Changes to a nanobody designed against YgiN

The target is the quinol monooxygenase YgiN from Pseudomonadota.

Target sequence: MNTSATERFVSLVGTYEIDPLDAAAFARIATASVDQIAGKPGCLYYSASQDLKQANVFHLTEGWATQEALDAHLSSPDFLTMLEQAFTLRIVRRDIYVSESAGRTLLG

Starting nanobody, numbered sequentially rather than by an antibody scheme: QVQLVESGGGLVQAGGSLRLSCAASGRSFVFYAFGWFRQAPGKEREFVAAIGPSGDTTYYADSVKGRFTISRDNAKNTVYLQMNSLKPEDTAVYYCAATRRALLGVDDPSVYDYWGQGTQVTVSS

All structures and effects on binding described here are computed, not measured.

1. G55Y+D56Y is predicted to weaken binding relative to the starting nanobody. In the binder's CDR2 loop, the backbone of G55 hydrogen-bonds to E84 on a target helix, while D56 only grazes that glutamate. The variant cannot be placed reliably on the target, so its contacts are unknown. Adjacent aromatic rings may be too much for a turn built around glycine. The starting nanobody remains the working design.

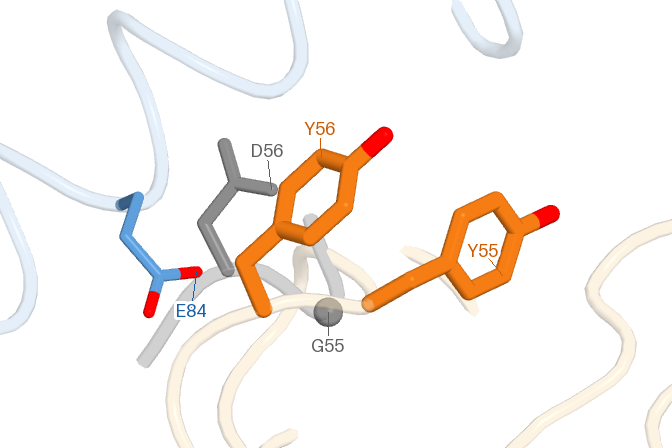
G55Y+D56Y beside target E84, with old side chains in gray, new ones in orange and target residues in blue. The close-ups each come from a single predicted structure, whose polar contacts are dashed; the text follows the consensus of the predictions, so the two can differ.

2. The modeled variant R27S+P53I appears to impair binding severely. In the working design, R27 in CDR1 forms a salt bridge with target D71, and P53 in CDR2 rests against target L83, E84 and F87. No dependable bound structure emerges after the changes. Serine gives up the charge, and isoleucine replaces a compact ring that restrains the backbone, so either could be responsible. Neither is kept.

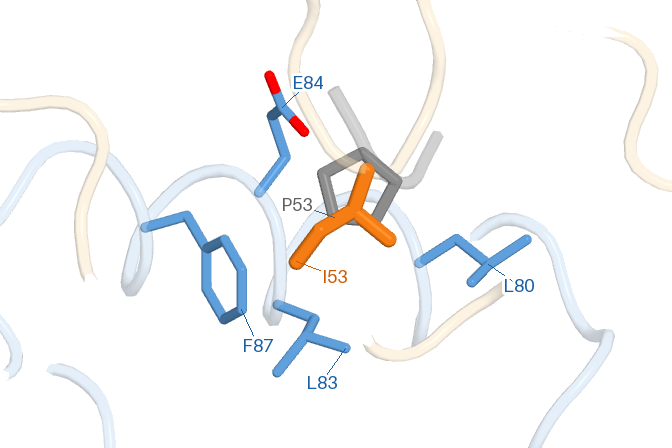
P53I with target L80, L83, E84 and F87.

3. Carrying F31A+T57V, the binder is expected to hold the target about as well as the working design does. F31 in CDR1 lies against target L74, F79 and R94 and hydrogen-bonds to R94 through its backbone, whereas alanine only brushes the surface. In CDR2, V57 loses threonine's side-chain hydrogen bond to target E84 but retains the backbone bond and the packing. Elsewhere, binder R100 loses its salt bridge with target D95. New hydrogen bonds, from binder R27 to target Q67 and from the R100 backbone to target R94, may offset these losses. The working design stays as it is.

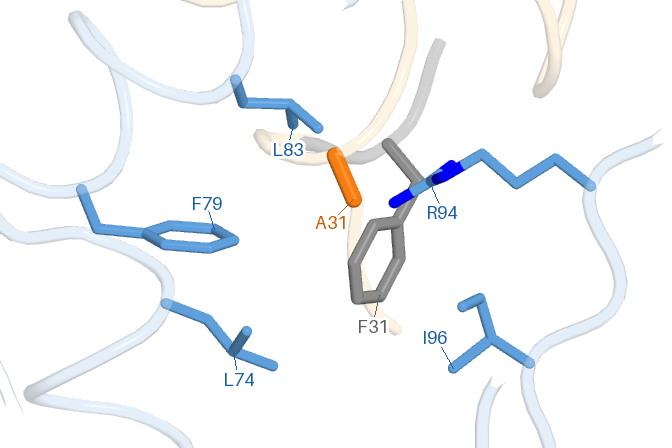
F31A with target L74, F79, L83, R94 and I96.

4. The predicted effect of V30M+T99W on binding is negligible. Methionine at CDR1 position 30 leans on target L74 where valine leans on target L80, plausibly an even exchange of hydrophobic partners. At CDR3 position 99, tryptophan makes only the same glancing contact with target F87 as threonine, despite its size. The backbone of binder R100 gains a hydrogen bond to target R94, but the variant is not adopted.

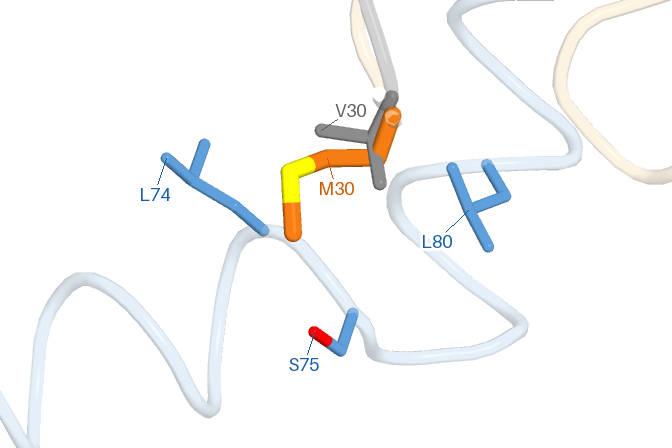
V30M with target L74, S75 and L80.

5. With A33D+P53L in place, the binder is predicted to fall far short of the working design. Binder A33 and P53 both sit against the ring of target F87, and their replacement leaves no trustworthy model of the complex. A carboxylate would be costly to bury against that ring, and leucine may not fit the space that proline occupies. Both changes are dropped.

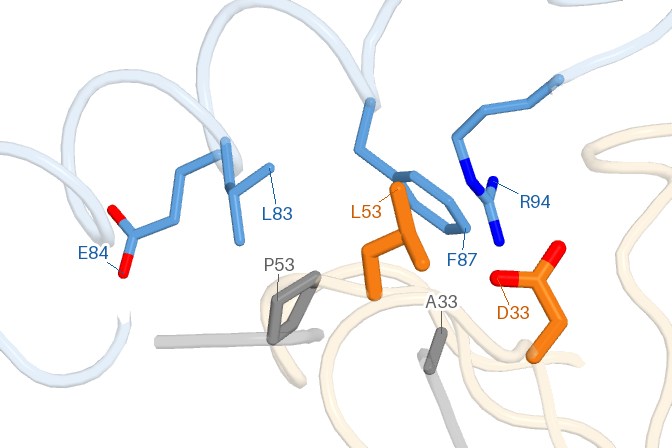
A33D+P53L with target L83, E84, F87 and R94.

6. Computed against the working design, T99L+L104Q improves binding. In CDR3, Q104 preserves leucine's packing against target R90 and adds a hydrogen bond to the backbone of target T88. L99, like threonine, only skims target F87, and the backbone of binder R100 gains a hydrogen bond to target R94. Glutamine's amide seems well suited to this polar spot at the end of a helix, although its contribution cannot be separated from that of L99. Both changes enter the working design.

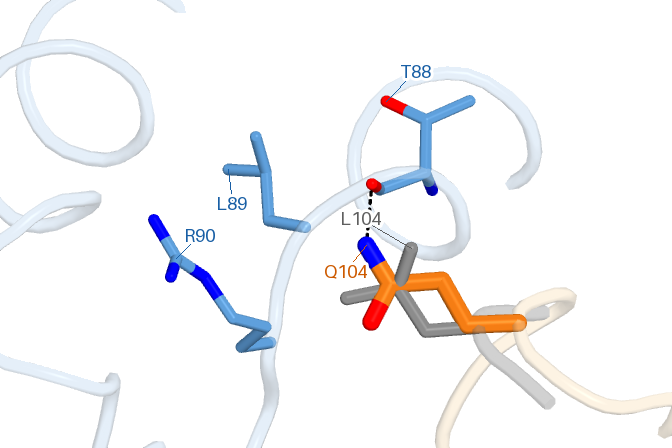
L104Q with target T88, L89 and R90.

7. G52R+L103I is predicted to weaken binding. L103 in CDR3 holds target F87 through both packing and a hydrogen bond between backbones, but I103 has no lasting contact here. Arginine at CDR2 position 52 makes only light contact with target E84, F87 and T88. Target E84 also loses its packing with binder P53 and its bond to the T57 backbone, and binder Q104 lets go of target T88. Such scattered losses suggest that both loops are displaced. The variant is set aside.

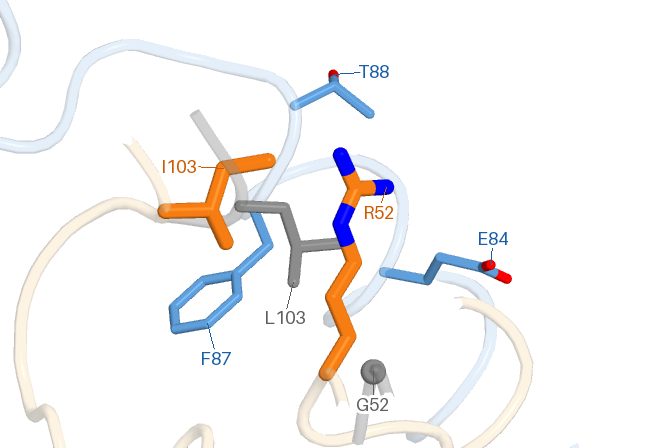
G52R+L103I with target E84, F87 and T88.

8. Modeling F31E+L99F points to a large loss of binding. In the working design, F31 covers target L74, F79, R94 and I96, while L99 has little contact with target F87. The variant has no reliable bound arrangement. Placing a charge on a largely hydrophobic patch is a likely cause, since alanine at 31 and bulky tryptophan at 99 are each tolerated in earlier variants. The working design is unchanged.

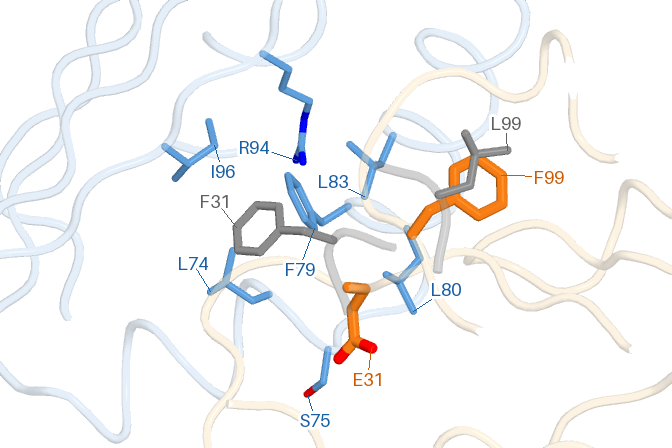
F31E+L99F with target residues including L74, F79, R94 and I96.

9. Carrying A33Y+P53S, the binder forms a far weaker predicted interaction than the working design. These changes again alter the binder residues that flank target F87, and again the binder's position becomes uncertain. Tyrosine may overfill the space that suits alanine, while serine lacks proline's rigidity and nonpolar surface. Neither is carried forward.

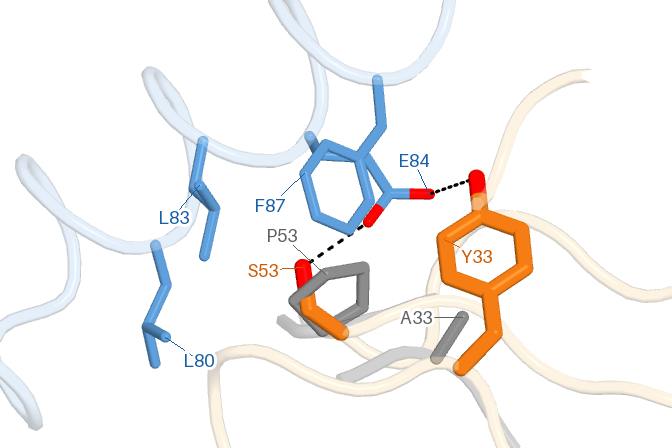
A33Y+P53S with target L80, L83, E84 and F87.

10. For D56K+Q104R, the computed binding is about the same. Binder position 56 stays at the fringe of the interface despite its reversed charge. R104 retains the hydrogen bond to the target T88 backbone and the packing against target R90, and adds a salt bridge with target D22. It also brings its positive charge close to that of R90, so attraction and repulsion may cancel. The working design keeps D56 and Q104.

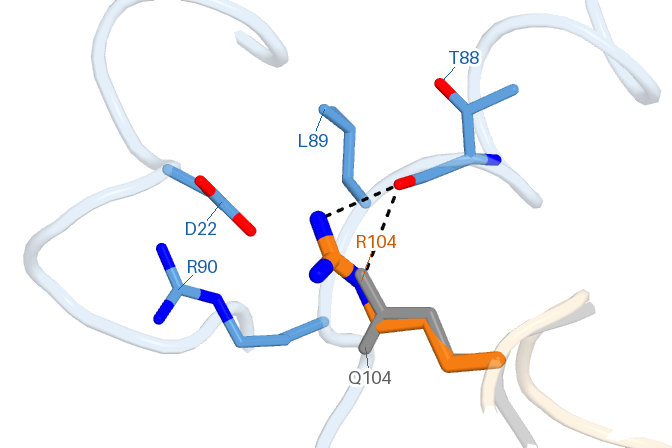
Q104R with target D22, T88, L89 and R90.

11. With R100S+G105D in place, the binder is predicted to outperform the working design. R100 in CDR3 has hydrogen bonds with target R94 and a salt bridge with target D95, all of which serine gives up for faint contact with target F87 and R94. Binder F31 also stops packing against R94, and position 105 has no persistent target contact as either glycine or aspartate. The contacts do not explain the gain. Both changes join the working design.

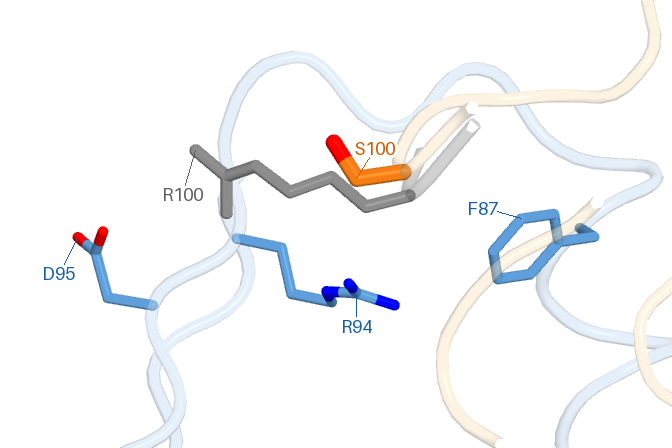
R100S with target F87, R94 and D95.

12. Compared with the working design, P53I+S54V is computed to be strongly unfavorable for binding. I53 keeps proline's packing partners and adds a backbone hydrogen bond to target E84, and binder F31 gains contact with target L83. V54 still lies against target L80 and E84, but the side-chain and backbone hydrogen bonds from serine to E84 disappear, as do those from binder T57. Nonpolar packing apparently cannot replace the polar groups around this carboxylate. The variant is discarded.

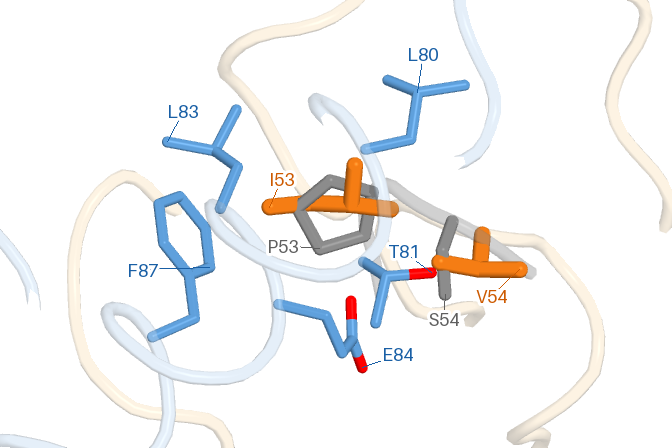
P53I+S54V with target L80, T81, L83, E84 and F87.

13. G52S+P53E is predicted to weaken binding greatly. Binder G52 lies at the edge of target E84, and P53 fits against target L83, E84 and F87. The variant yields no credible complex to inspect. In proline's place, glutamate would face both hydrophobic side chains and a like charge, which may explain the loss, though serine could also contribute. Neither change is retained.

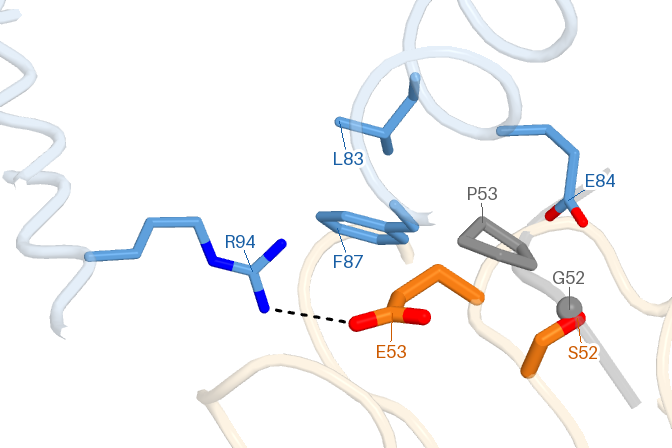
G52S+P53E with target L83, E84, F87 and R94.

14. When F31D+G52K is modeled, binding appears to suffer badly. F31 in the working design contacts target L74, F79 and I96, and G52 just reaches target E84. Where their replacements would sit is uncertain. The outcome echoes variant 8, which also puts an acid at position 31, and lysine at 52 may crowd the loop even though its charge complements E84. The working design stands.

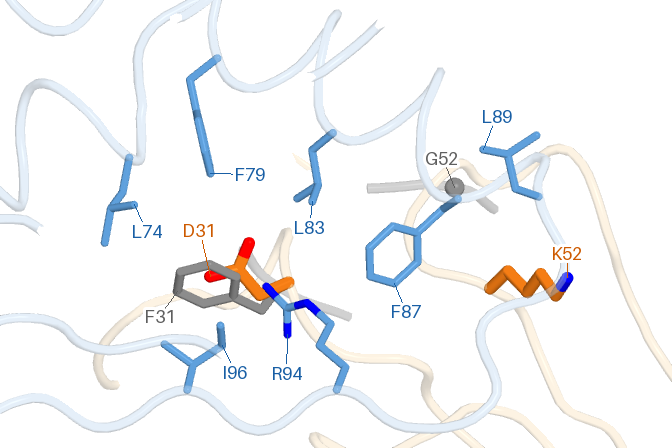
F31D+G52K with target residues including L74, F79, F87 and I96.

15. Carrying G52L+L103I, the binder is expected to bind more weakly than the working design. This time I103 preserves both the packing and the backbone hydrogen bond with target F87, so isoleucine need not break them. L52 presses on target E84 more than glycine does, and the backbone bond from binder T57 to E84 is lost. That loss is shared with variant 7 and suggests that a side chain at 52 disturbs how CDR2 holds the glutamate. The pair is not kept.

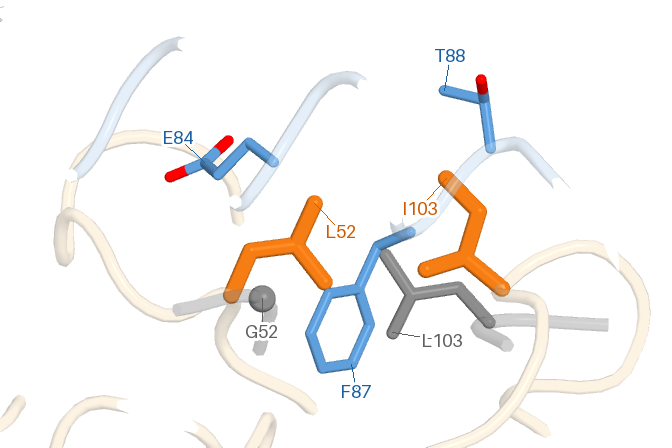
G52L+L103I with target E84, F87 and T88.

16. The predicted effect of D56A+A102G is a large increase in binding. Neither position makes much contact before or after: 56 borders target E84, and 102 lies near target F87, L89 and I91. The gains appear at neighboring residues, as binder R101 forms a hydrogen bond between its backbone and that of target I91, and Q104 regains its packing against target R90. Glycine may let CDR3 settle closer to this target loop, while removing aspartate may ease repulsion from E84. The variant does not distinguish these effects, and both changes pass into the working design.

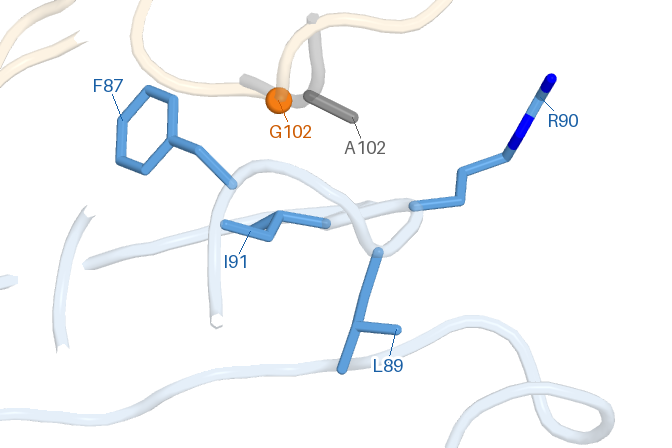
A102G with target F87, L89, R90 and I91.

17. With G52D+S54W in place, predicted binding falls far below that of the working design. D52 brings a negative charge close to target E84. W54 spreads over target P77, L80 and E84 but lacks serine's hydrogen bonds to the glutamate, which also loses its packing with binder P53 and its bond to the T57 backbone. Binder R27 trades a hydrogen bond to target Q67 for a salt bridge with target D71. The added contacts seem unable to repay the disruption around E84, and the changes are dropped.

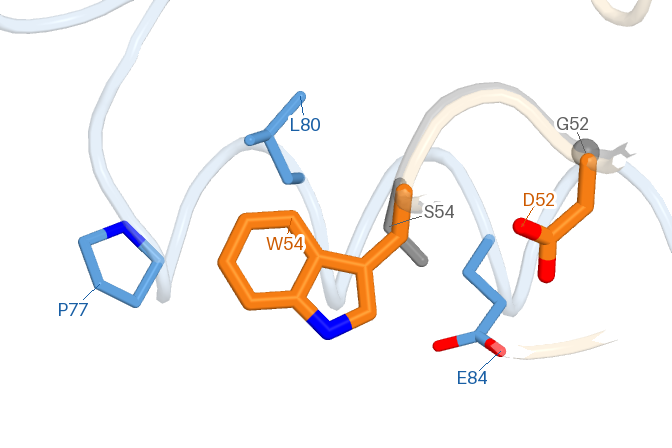
G52D+S54W with target P77, L80 and E84.

18. Computed against the working design, G52N+T57A reduces binding. N52 remains only marginally in contact with target E84, and A57 loses threonine's side-chain and backbone hydrogen bonds to it. Binder P53 no longer rests on E84, nor V30 on target L80, and R27 again switches from target Q67 to D71. Since variant 3 tolerates valine at 57, the missing hydroxyl alone is a less likely cause than a broader shift of CDR2. The working design does not change.

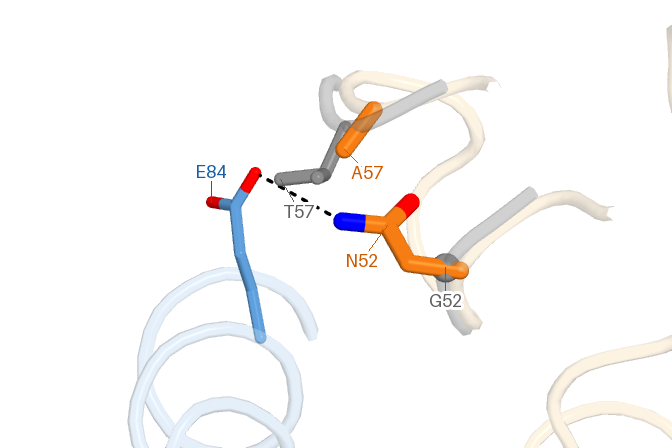
G52N+T57A with target E84.

19. G55S+G102N is predicted to weaken binding. Both binder positions remain in light contact, 55 with target E84 and 102 with the region around target F87 and L89. However, binder V30 loses its packing against target L80, and Q104 its packing against target R90. Either glycine may permit a loop shape or close approach that a side chain hinders. Both glycines are retained.

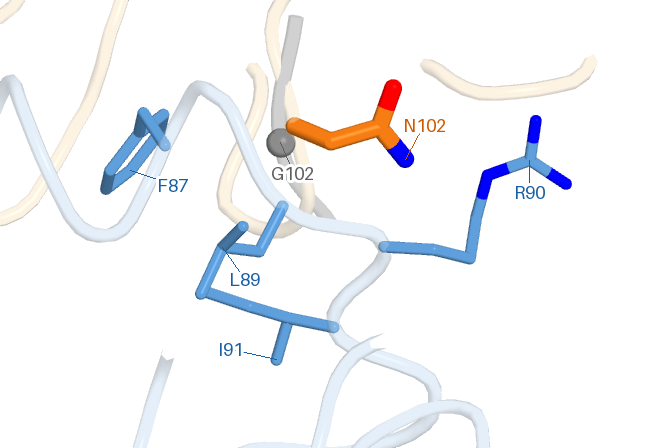
G102N with target F87, L89, R90 and I91.

The best design overall is variant 16, which carries D56A+T99L+R100S+A102G+L104Q+G105D, accumulated through variants 6, 11 and 16. It is predicted to bind far better than the starting nanobody, and its interface is modeled with confidence.

Final sequence: QVQLVESGGGLVQAGGSLRLSCAASGRSFVFYAFGWFRQAPGKEREFVAAIGPSGATTYYADSVKGRFTISRDNAKNTVYLQMNSLKPEDTAVYYCAALSRGLQDVDDPSVYDYWGQGTQVTVSS

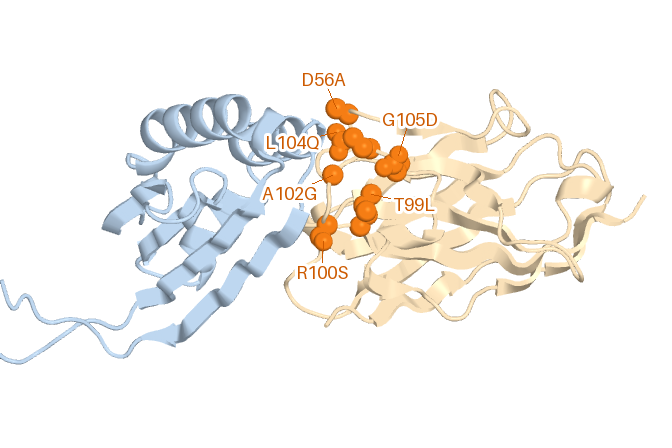
The whole final complex, with the target in pale blue, the binder in pale orange and side chains that differ from the start as orange spheres.

Against this face of YgiN, the predictions favor a compact CDR2 that surrounds target E84 with hydrogen bonds. Binder S54 and T57 supply them through hydroxyl and backbone groups, while P53 fits against target L83, E84 and F87. Every variant that replaces G52, P53, S54 or G55 fares worse, although each also carries a second change. Bulk or negative charge in this turn is best avoided. Position 57 can accept valine, and position 56 is alanine in the best design.

On the hydrophobic surface, the predictions favor a small A33 and a nonpolar L103 against target F87, with the L103 backbone bonded to that of F87. Binder V30 and F31 cover target L74, F79, L80 and I96. Nonpolar side chains of other sizes are tolerated at 30 and 31, but both variants with an acid at 31 fare very poorly. At the rim, binder R27 can pair with either target Q67 or D71.

Along target T88 to I91, the predictions favor a CDR3 that meets the target backbone, with glycine at 102, the R101 backbone bonded to I91, and glutamine at 104 bonded to T88 while resting against R90. Arginine at 104 shows no evident advantage beside that positive charge. Binder L99, S100 and D105 arrive in favorable pairs but have no clear role in contact, and a salt bridge to target D95 appears dispensable. Overall, the favored binder keeps its turns small, gives E84 polar partners and keeps acids away from the hydrophobic patches.